Biochemist: The target is an ArnR1-like winged helix-turn-helix domain-containing protein from an unclassified Methanothrix: MPSRRSRDQLVCIILTICLGEGATKTKIIYDAGLNFNTVKSYLGLLIRKGLIEVVQGDLIRYKTTPKGEKALRCLKELEAIYS

The starting binder is an antibody Fv, with its heavy (HC) and light (LC) chains each numbered sequentially: VH: QVQLQQSDAELVKPGASVKISCKASGYTFNPKSFHWVKQKPEQGLEWIGYIYLFFGDTKYNEKFKGKATLTADKSSSTAYMQLNSLTSEDSAVYFCKMIPPDYWGQGTTLTVSS VL: DIVMTQSQKFMSTSLGNRVSVTCKASQNIDKSVAWFQQKPGQSPKTLIYSASSRLSGVPDRFTGSGSGTDFTLTINNVQSEDLAEYFCQQFNGESRTFGGGTKLEIK

Co-folded model of the target and the binder:
Amino acid sequence: MPSRRSRDQLVCIILTICLGEGATKTKIIYDAGLNFNTVKSYLGLLIRKGLIEVVQGDLIRYKTTPKGEKALRCLKELEAIYS
Amino acid sequence: QVQLQQSDAELVKPGASVKISCKASGYTFNPKSFHWVKQKPEQGLEWIGYIYLFFGDTKYNEKFKGKATLTADKSSSTAYMQLNSLTSEDSAVYFCKMIPPDYWGQGTTLTVSS
Amino acid sequence: DIVMTQSQKFMSTSLGNRVSVTCKASQNIDKSVAWFQQKPGQSPKTLIYSASSRLSGVPDRFTGSGSGTDFTLTINNVQSEDLAEYFCQQFNGESRTFGGGTKLEIK
Repeated sequence: MPSRRSRDQLVCIILTICLGEGATKTKIIYDAGLNFNTVKSYLGLLIRKGLIEVVQGDLIRYKTTPKGEKALRCLKELEAIYS
Repeated sequence: QVQLQQSDAELVKPGASVKISCKASGYTFNPKSFHWVKQKPEQGLEWIGYIYLFFGDTKYNEKFKGKATLTADKSSSTAYMQLNSLTSEDSAVYFCKMIPPDYWGQGTTLTVSS
Repeated sequence: DIVMTQSQKFMSTSLGNRVSVTCKASQNIDKSVAWFQQKPGQSPKTLIYSASSRLSGVPDRFTGSGSGTDFTLTINNVQSEDLAEYFCQQFNGESRTFGGGTKLEIK
């Protein structure tokens, strides 16, 4: 399993990709440079925590929630401190 | 208008190292990732790896571990790829690709000549 | 270790025709495929991601299809500027791998 810092970085990457109108699962995989199983696992976690919501339409999209945006800002601040 | 500018062509001797840069300018979203791709004449494309600009998180194609080192400077929106222990097999055009948005650099030609 | 196979290295067609470039994955990759165009002397350009999603600015005569192991890039109403090499790429596995490319010649 990745370290806590590596997991936080992956969370930040996914939350960022899903800002605005959101993204499909394969778009997230493509942009993040991650594999299918990893993205699926993180999306499940982020939805359960209320950081990402599922948006129905012609395609299913994953959209960062206002709570997710707050989490993203906090994670970026923490990463800046450790750097 | 997004631009992705790579450093100039390099002519180097075997055993040396080289560092290729890729700078994003213009209107871009943050954070962004940079992917590196190798293309030899008459051969296909090989994905080298990526670096996520903001966090410095990297992933490498196993074939390029030890050969390539990816770094980034987020203040200048610049990604770097260092290639070590150069041989003639490293002679190629190297592309960076940024995402998001999805843009390709112009390529950097590396010639390793004894 | 996912191998992407483009069985046709060269294809020839006429202006206005429809051409299909195929790509086969060595295992199920769902829709984790992207398509690239590389014109002579130029950098690659991303056309399609997620098997069928066109990037902004890519003409709608370029369409992608497929899921699982078999993928197709279709170019309708081929134009002279479509002279290029076309590559598929998988992004499902640990590494990203490209197909060997298909060079499209326009008579």

Which site are we discussing?

Structural biologist: On the target, it takes in a helical stretch from Gln9 to Thr16, another from Thr26 to Ala32, the loop from Gly33 to Asn35, and Phe36, Glu79 and Ser83. Every structure and outcome here is a computed prediction, not a measurement.

Biochemist: If we mutate LC Asn92 to Tyr, does the binder hold the target any differently?

Structural biologist: Yes, it is predicted to hold on better. The starting antibody has no reliable placement, whereas now this CDR-L3 residue makes a backbone-to-backbone hydrogen bond with target Phe36 and packs against it. Pairing aromatic rings plausibly settles the loop. This becomes the working design.

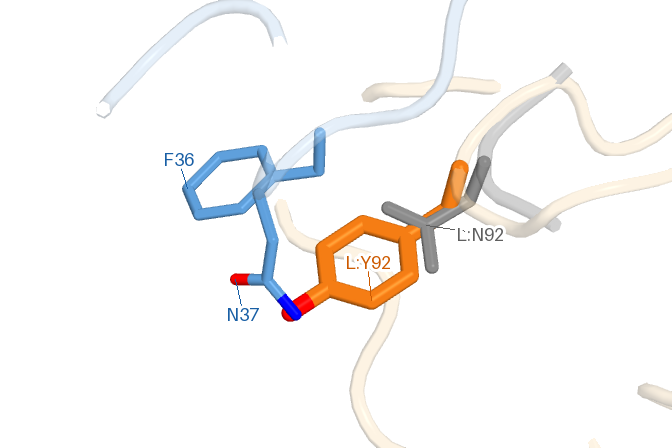
LC Asn92 to Tyr is shown near Phe36 and Asn37, with the old side chain gray, the new one orange and target residues blue. These views use one predicted model apiece and draw its polar contacts as dashes; the description keeps to bonds found in a majority of the models.

Biochemist: Where does LC Phe91 to Asn belong: stronger, weaker or unchanged?

Structural biologist: Much weaker, by prediction. The CDR-L3 phenylalanine lies against target Thr26, Ile29 and Tyr30. A small polar amide probably cannot cover that largely nonpolar patch, and no convincing complex emerges.

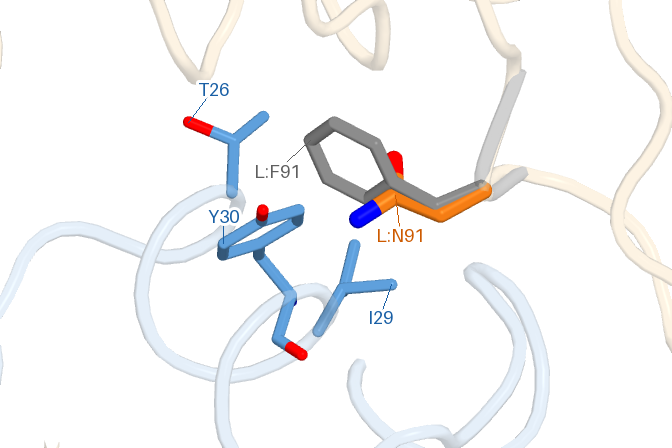
LC Phe91 to Asn is overlaid on the earlier pose beside target Thr26, Ile29 and Tyr30.

Biochemist: How does HC Ile99 to Arg alter the interaction?

Structural biologist: The modelled interaction is diminished. In CDR-H3, isoleucine rests on target Tyr30 and Asp31. Arginine keeps the Tyr30 contact and forms a salt bridge with Asp31, but HC Pro31 loses target Thr16. The charge pair apparently does not repay the lost packing.

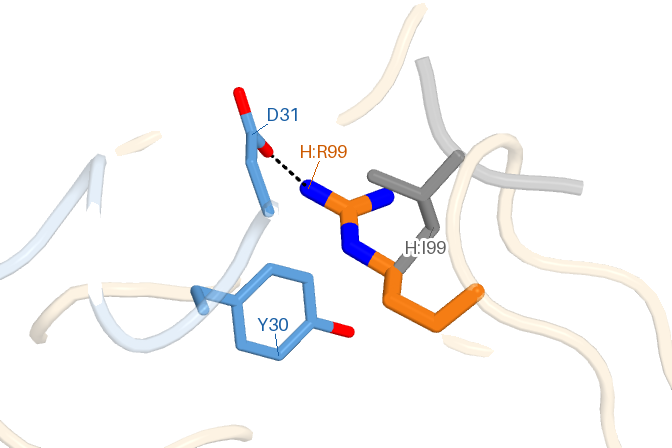
HC Ile99 to Arg appears with target Tyr30 and Asp31.

Biochemist: Would LC Phe91 to Ser with LC Gly93 to Met mature affinity?

Structural biologist: No, predicted affinity erodes sharply, and the binding mode becomes uncertain. Serine removes the ring, while methionine adds bulk where glycine only grazes target Leu34 and Asn35. Either could contribute.

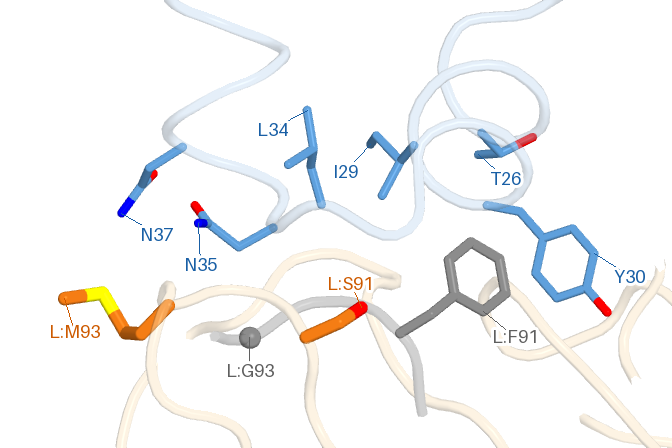
LC Phe91 to Ser and Gly93 to Met appear with target Thr26, Ile29, Tyr30, Leu34 and Asn35.

Biochemist: Does LC Tyr92 to Phe change the grip?

Structural biologist: Not really; the prediction is about the same. The backbone bond and packing with target Phe36 survive, suggesting the hydroxyl is dispensable, though HC Tyr52 loses its hydrogen bond to the target's Ala32 backbone. The working design keeps tyrosine.

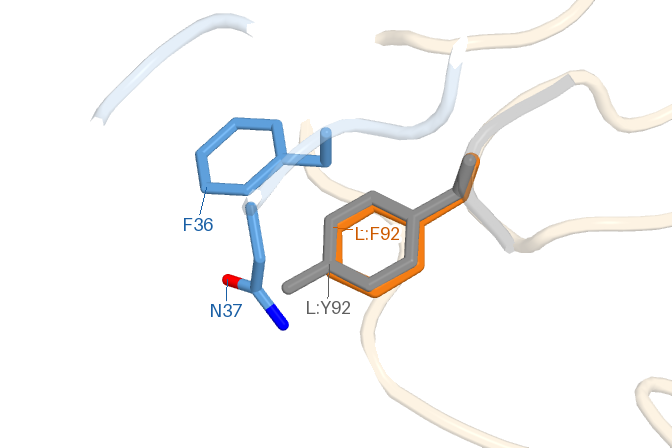
LC Tyr92 to Phe is drawn beside target Phe36 and Asn37.

Biochemist: How would you classify LC Leu55 to Tyr with LC Glu94 to Asp?

Structural biologist: As a stronger predicted binder. In CDR-L3, the shorter aspartate keeps the hydrogen bond to target Asn35 and adds packing against it. LC position 55, in CDR-L2, makes no lasting target contact before or after. Neither mutation is isolated, so the credit belongs to the pair, and both enter the working design.

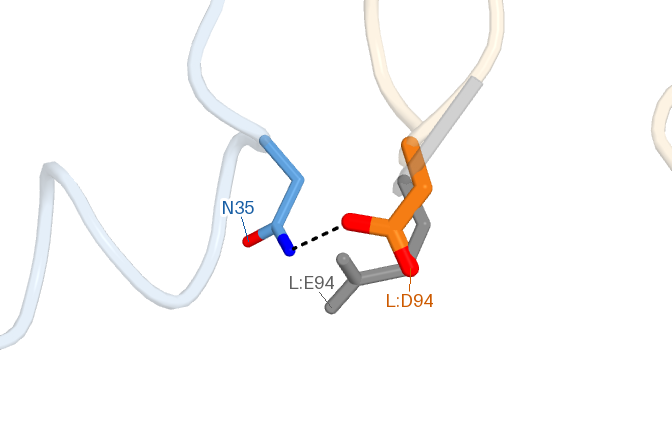
LC Glu94 to Asp is drawn beside target Asn35.

Biochemist: What does HC Ser33 to Lys do to the interaction?

Structural biologist: It greatly diminishes it in the model. This CDR-H1 serine just brushes target Asp31. Despite lysine's complementary charge, the antibody can no longer be placed with confidence, perhaps because the long side chain lacks room.

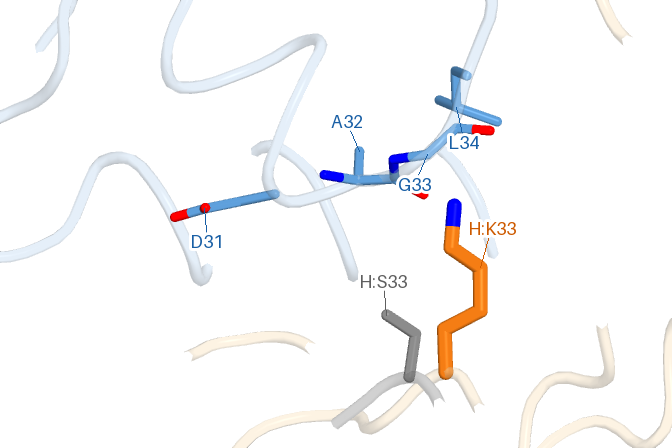
HC Ser33 to Lys appears with target Asp31 through Leu34.

Biochemist: Is LC Phe91 to Ile affinity-maturing?

Structural biologist: No, computed affinity falls steeply. Isoleucine still meets target Ile29 and Tyr30 but misses Thr26, and LC Arg96 shifts its hydrogen bond from the target backbone at Gly33 to Ile29. Hydrophobicity alone seems insufficient.

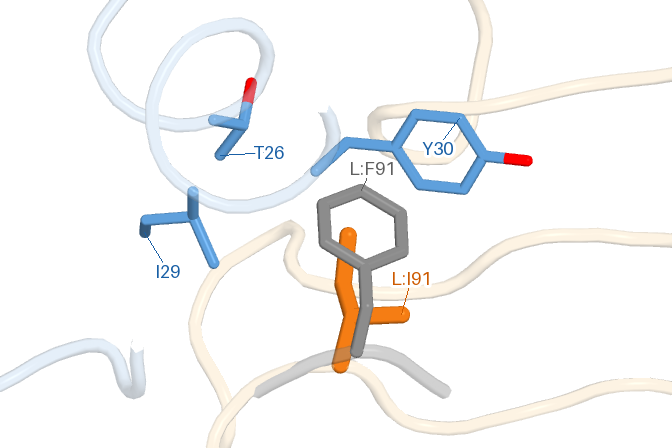
LC Phe91 to Ile appears with target Thr26, Ile29 and Tyr30.

Biochemist: With HC Ile99 to Met, does the binder hold differently?

Structural biologist: Not really, as modelled. Methionine covers target Tyr30 and Asp31 as isoleucine does, and an added contact between LC Ala34 and target Tyr30 brings no evident benefit. Isoleucine stays.

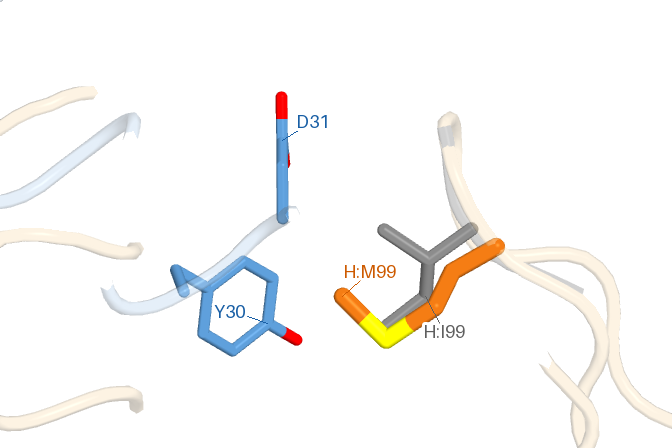
HC Ile99 to Met is shown against target Tyr30 and Asp31.

Biochemist: Stronger, weaker or unchanged for HC Phe55 to Tyr with LC Ser32 to Ala?

Structural biologist: Essentially unchanged in the prediction. The CDR-H2 phenylalanine nestles against target Gln9, Cys12, Ile13 and Glu79. Tyrosine gives up Cys12 and hydrogen-bonds to Glu79, possibly an even trade. In CDR-L1, serine skims target Thr26, Ile29 and Phe36, and alanine only Thr26. Neither mutation is kept.

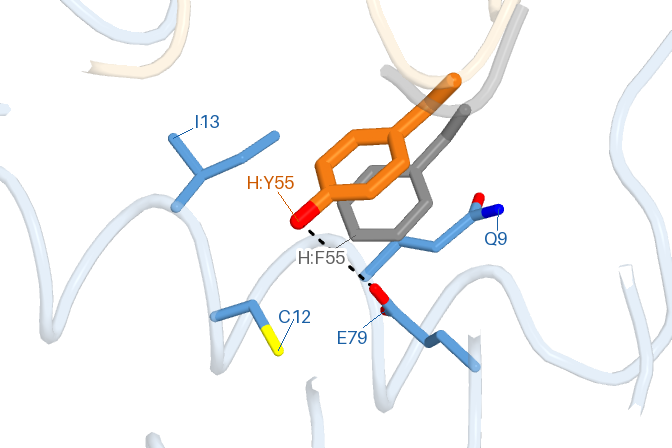
HC Phe55 to Tyr appears with target Gln9, Cys12, Ile13 and Glu79.

Biochemist: How do HC Pro100 to Phe and LC Ser50 to Val together affect the interaction?

Structural biologist: The predicted interaction is greatly diminished. In CDR-H3, phenylalanine keeps proline's contact with target Asp31 and reaches Ile17. In CDR-L2, valine replaces serine's hydrogen bond to target Thr26 with packing. Elsewhere, HC Tyr50 loses its bond to target Gly33, HC Phe55 leaves target Ile13, and LC Asp30 leaves target Phe36. The added bulk may shift the whole interface.

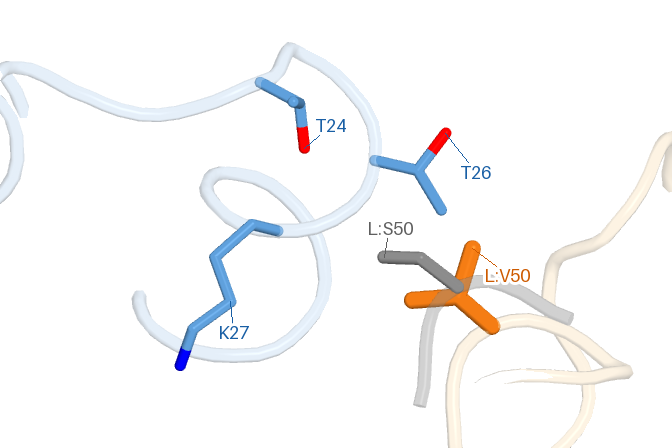
LC Ser50 to Val is shown near target Thr24, Thr26 and Lys27.

Biochemist: Would LC Phe91 to Trp count as affinity maturation?

Structural biologist: No, it erodes predicted affinity. Tryptophan retains target Ile29 and Tyr30 but loses Thr26. LC Ser50 engages Thr26 further and HC Tyr52 reaches target Gln9, yet HC Tyr50 parts from target Gly33 and HC Phe55 from target Cys12. The larger ring seems to fit only by displacing other contacts.

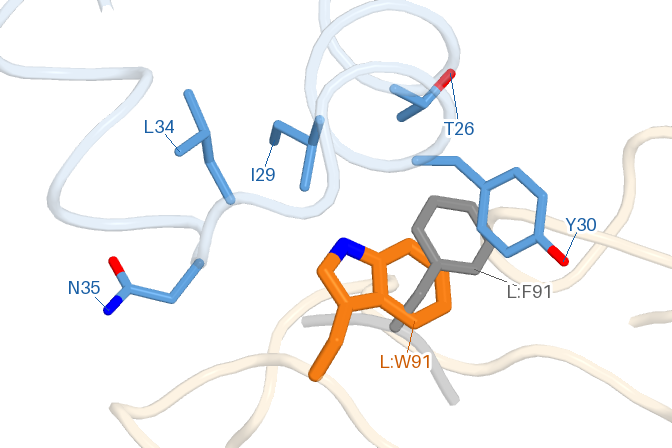
LC Phe91 to Trp appears with target Thr26, Ile29, Tyr30, Leu34 and Asn35.

Biochemist: Does the hold change with HC Tyr52 to Val plus LC Phe91 to Tyr?

Structural biologist: Yes, the design is predicted to lose much of its hold, with no dependable pose left. Valine removes a CDR-H2 ring from target Ile13, while tyrosine adds a hydroxyl near target Thr26, Ile29 and Tyr30. Their effects cannot be separated.

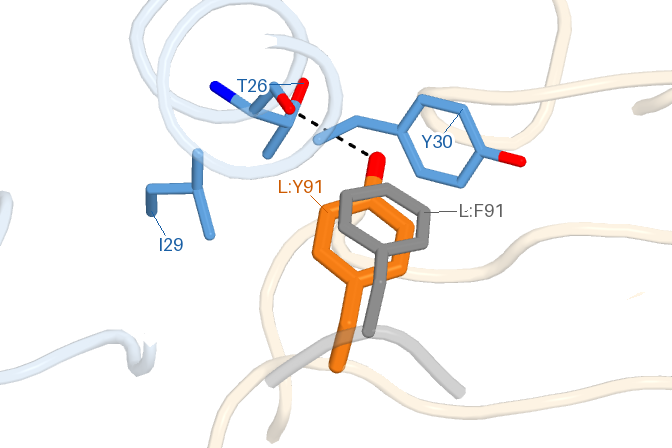
LC Phe91 to Tyr is drawn with target Thr26, Ile29 and Tyr30.

Biochemist: Which bin does HC Ile99 to Thr fall into?

Structural biologist: No appreciable change in predicted binding. Threonine only lightly touches target Tyr30 and Asp31, so isoleucine's closer packing appears to contribute little. The working design is unaltered.

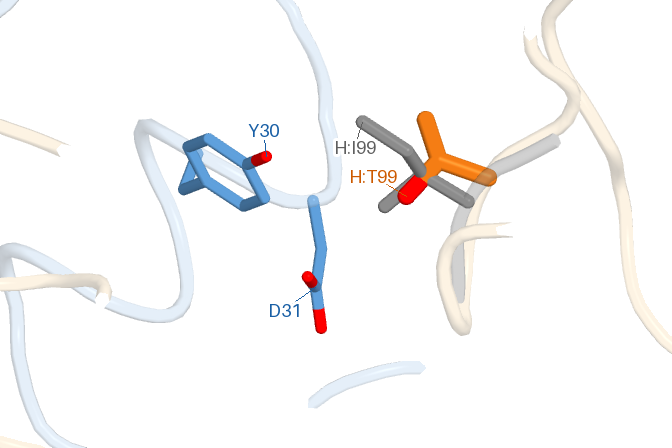
HC Ile99 to Thr is drawn with target Tyr30 and Asp31.

Biochemist: What happens to the interaction with LC Ser50 to Asn?

Structural biologist: It is diminished, as computed. Asparagine rests against target Thr26 without serine's hydrogen bond. Valine also lacks that bond, which suggests a short hydroxyl suits this spot.

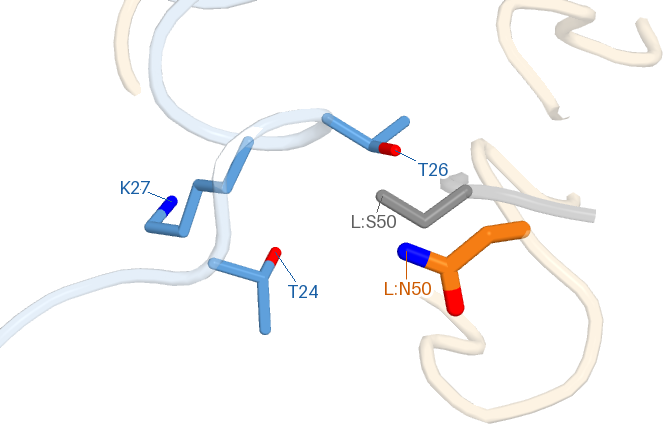
LC Ser50 to Asn appears with target Thr24, Thr26 and Lys27.

Biochemist: Does HC Asp57 to Leu mature affinity?

Structural biologist: Yes, predicted affinity rises greatly. The CDR-H2 aspartate has no persistent target contact, while leucine brushes target Gln9, Leu10 and Ile13; LC Arg96 loses its bond to the target's Gly33 backbone. Replacing a charge beside a hydrophobic helix face may help, but such light contacts do not fully explain the gain. Leucine joins the working design.

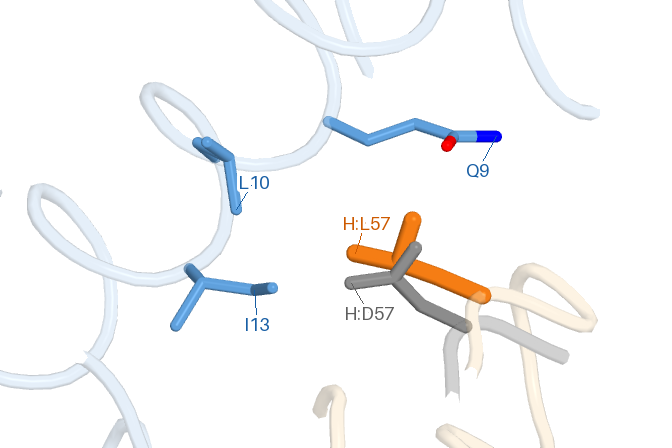
HC Asp57 to Leu is shown near target Gln9, Leu10 and Ile13.

Biochemist: If we combine HC Tyr52 to Phe with LC Phe91 to His, is the grip different?

Structural biologist: Yes, the modelled grip loosens. Phenylalanine preserves packing with target Ile13 and Ala32 but lacks tyrosine's hydrogen bond to the Ala32 backbone. The more polar histidine keeps target Thr26 and Tyr30 but loses Ile29, while LC Tyr49 gains contact with Tyr30. Either loss could matter.

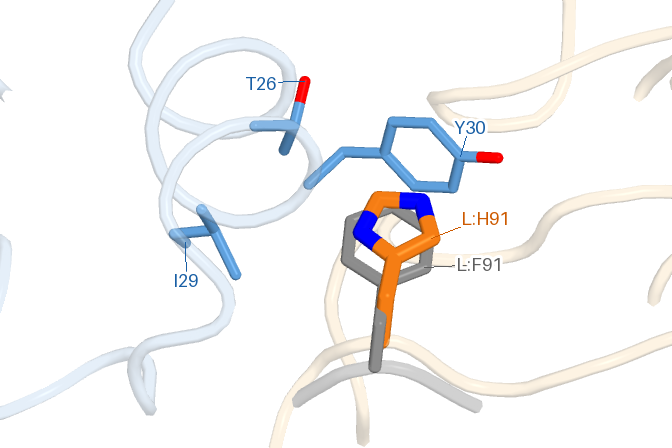
LC Phe91 to His appears with target Thr26, Ile29 and Tyr30.

Biochemist: Is HC Tyr50 to Phe with LC Tyr92 to Met stronger, weaker or unchanged?

Structural biologist: Far weaker, by prediction. The CDR-H2 ring still meets target Gly33 but no longer hydrogen-bonds to its backbone. Methionine loses the packing and backbone bond with target Phe36 and contacts Thr26 instead. HC Tyr52 also loses target Ala32, and LC Phe91 loses target Thr26. Neither mutation can be blamed alone.

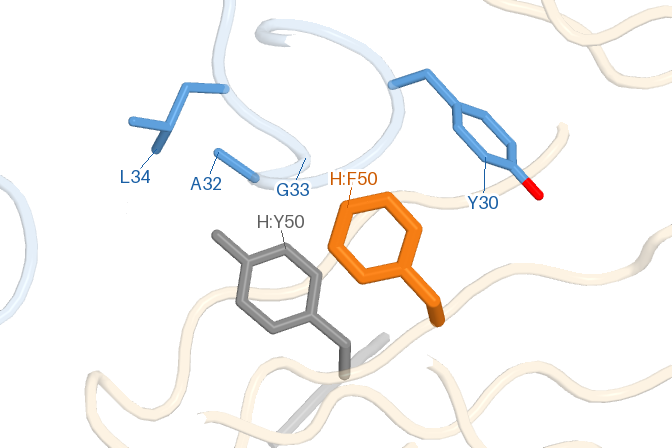
HC Tyr50 to Phe appears with target Tyr30, Ala32, Gly33 and Leu34.

Biochemist: Which design is best overall?

Structural biologist: The one carrying HC Asp57 to Leu, LC Leu55 to Tyr, LC Asn92 to Tyr and LC Glu94 to Asp. It has a confidently modelled interface and is predicted to bind far better than the start: VH: QVQLQQSDAELVKPGASVKISCKASGYTFNPKSFHWVKQKPEQGLEWIGYIYLFFGLTKYNEKFKGKATLTADKSSSTAYMQLNSLTSEDSAVYFCKMIPPDYWGQGTTLTVSS VL: DIVMTQSQKFMSTSLGNRVSVTCKASQNIDKSVAWFQQKPGQSPKTLIYSASSRYSGVPDRFTGSGSGTDFTLTINNVQSEDLAEYFCQQFYGDSRTFGGGTKLEIK

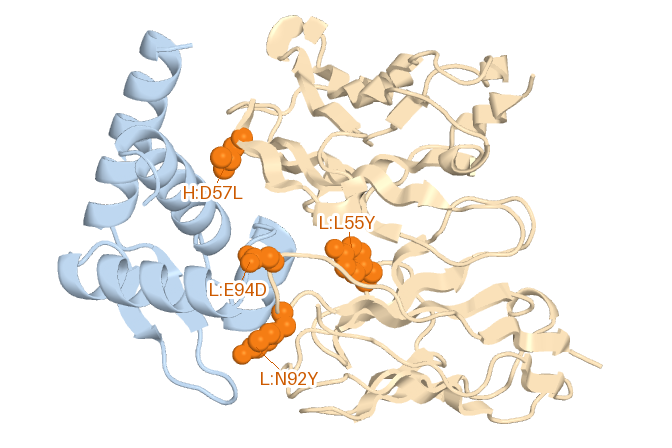
The final complex shows the target in pale blue, the binder in pale orange and the mutated side chains as orange spheres.

Biochemist: So what does this target want from a binder?

Structural biologist: The predictions favor well-fitted aromatic rings. LC Phe91 covers target Thr26, Ile29 and Tyr30, and every design replacing it fares worse. LC position 92 takes tyrosine or phenylalanine against target Phe36. HC Tyr50 and HC Tyr52 hydrogen-bond to the target backbone at Gly33 and Ala32, though their separate importance is untested. The target helix around Ile13 suits a ring at HC position 55 and leucine over aspartate at HC position 57.

Polar contacts complete the interface: HC Lys97 and HC Asp102 bond to target Tyr30, and LC Asp94 to target Asn35. The predictions also favor keeping the small serines at HC position 33 and LC position 50, while HC position 99 accepts isoleucine, methionine or threonine. They disfavor introducing long positive side chains beside target Asp31, even when a salt bridge forms.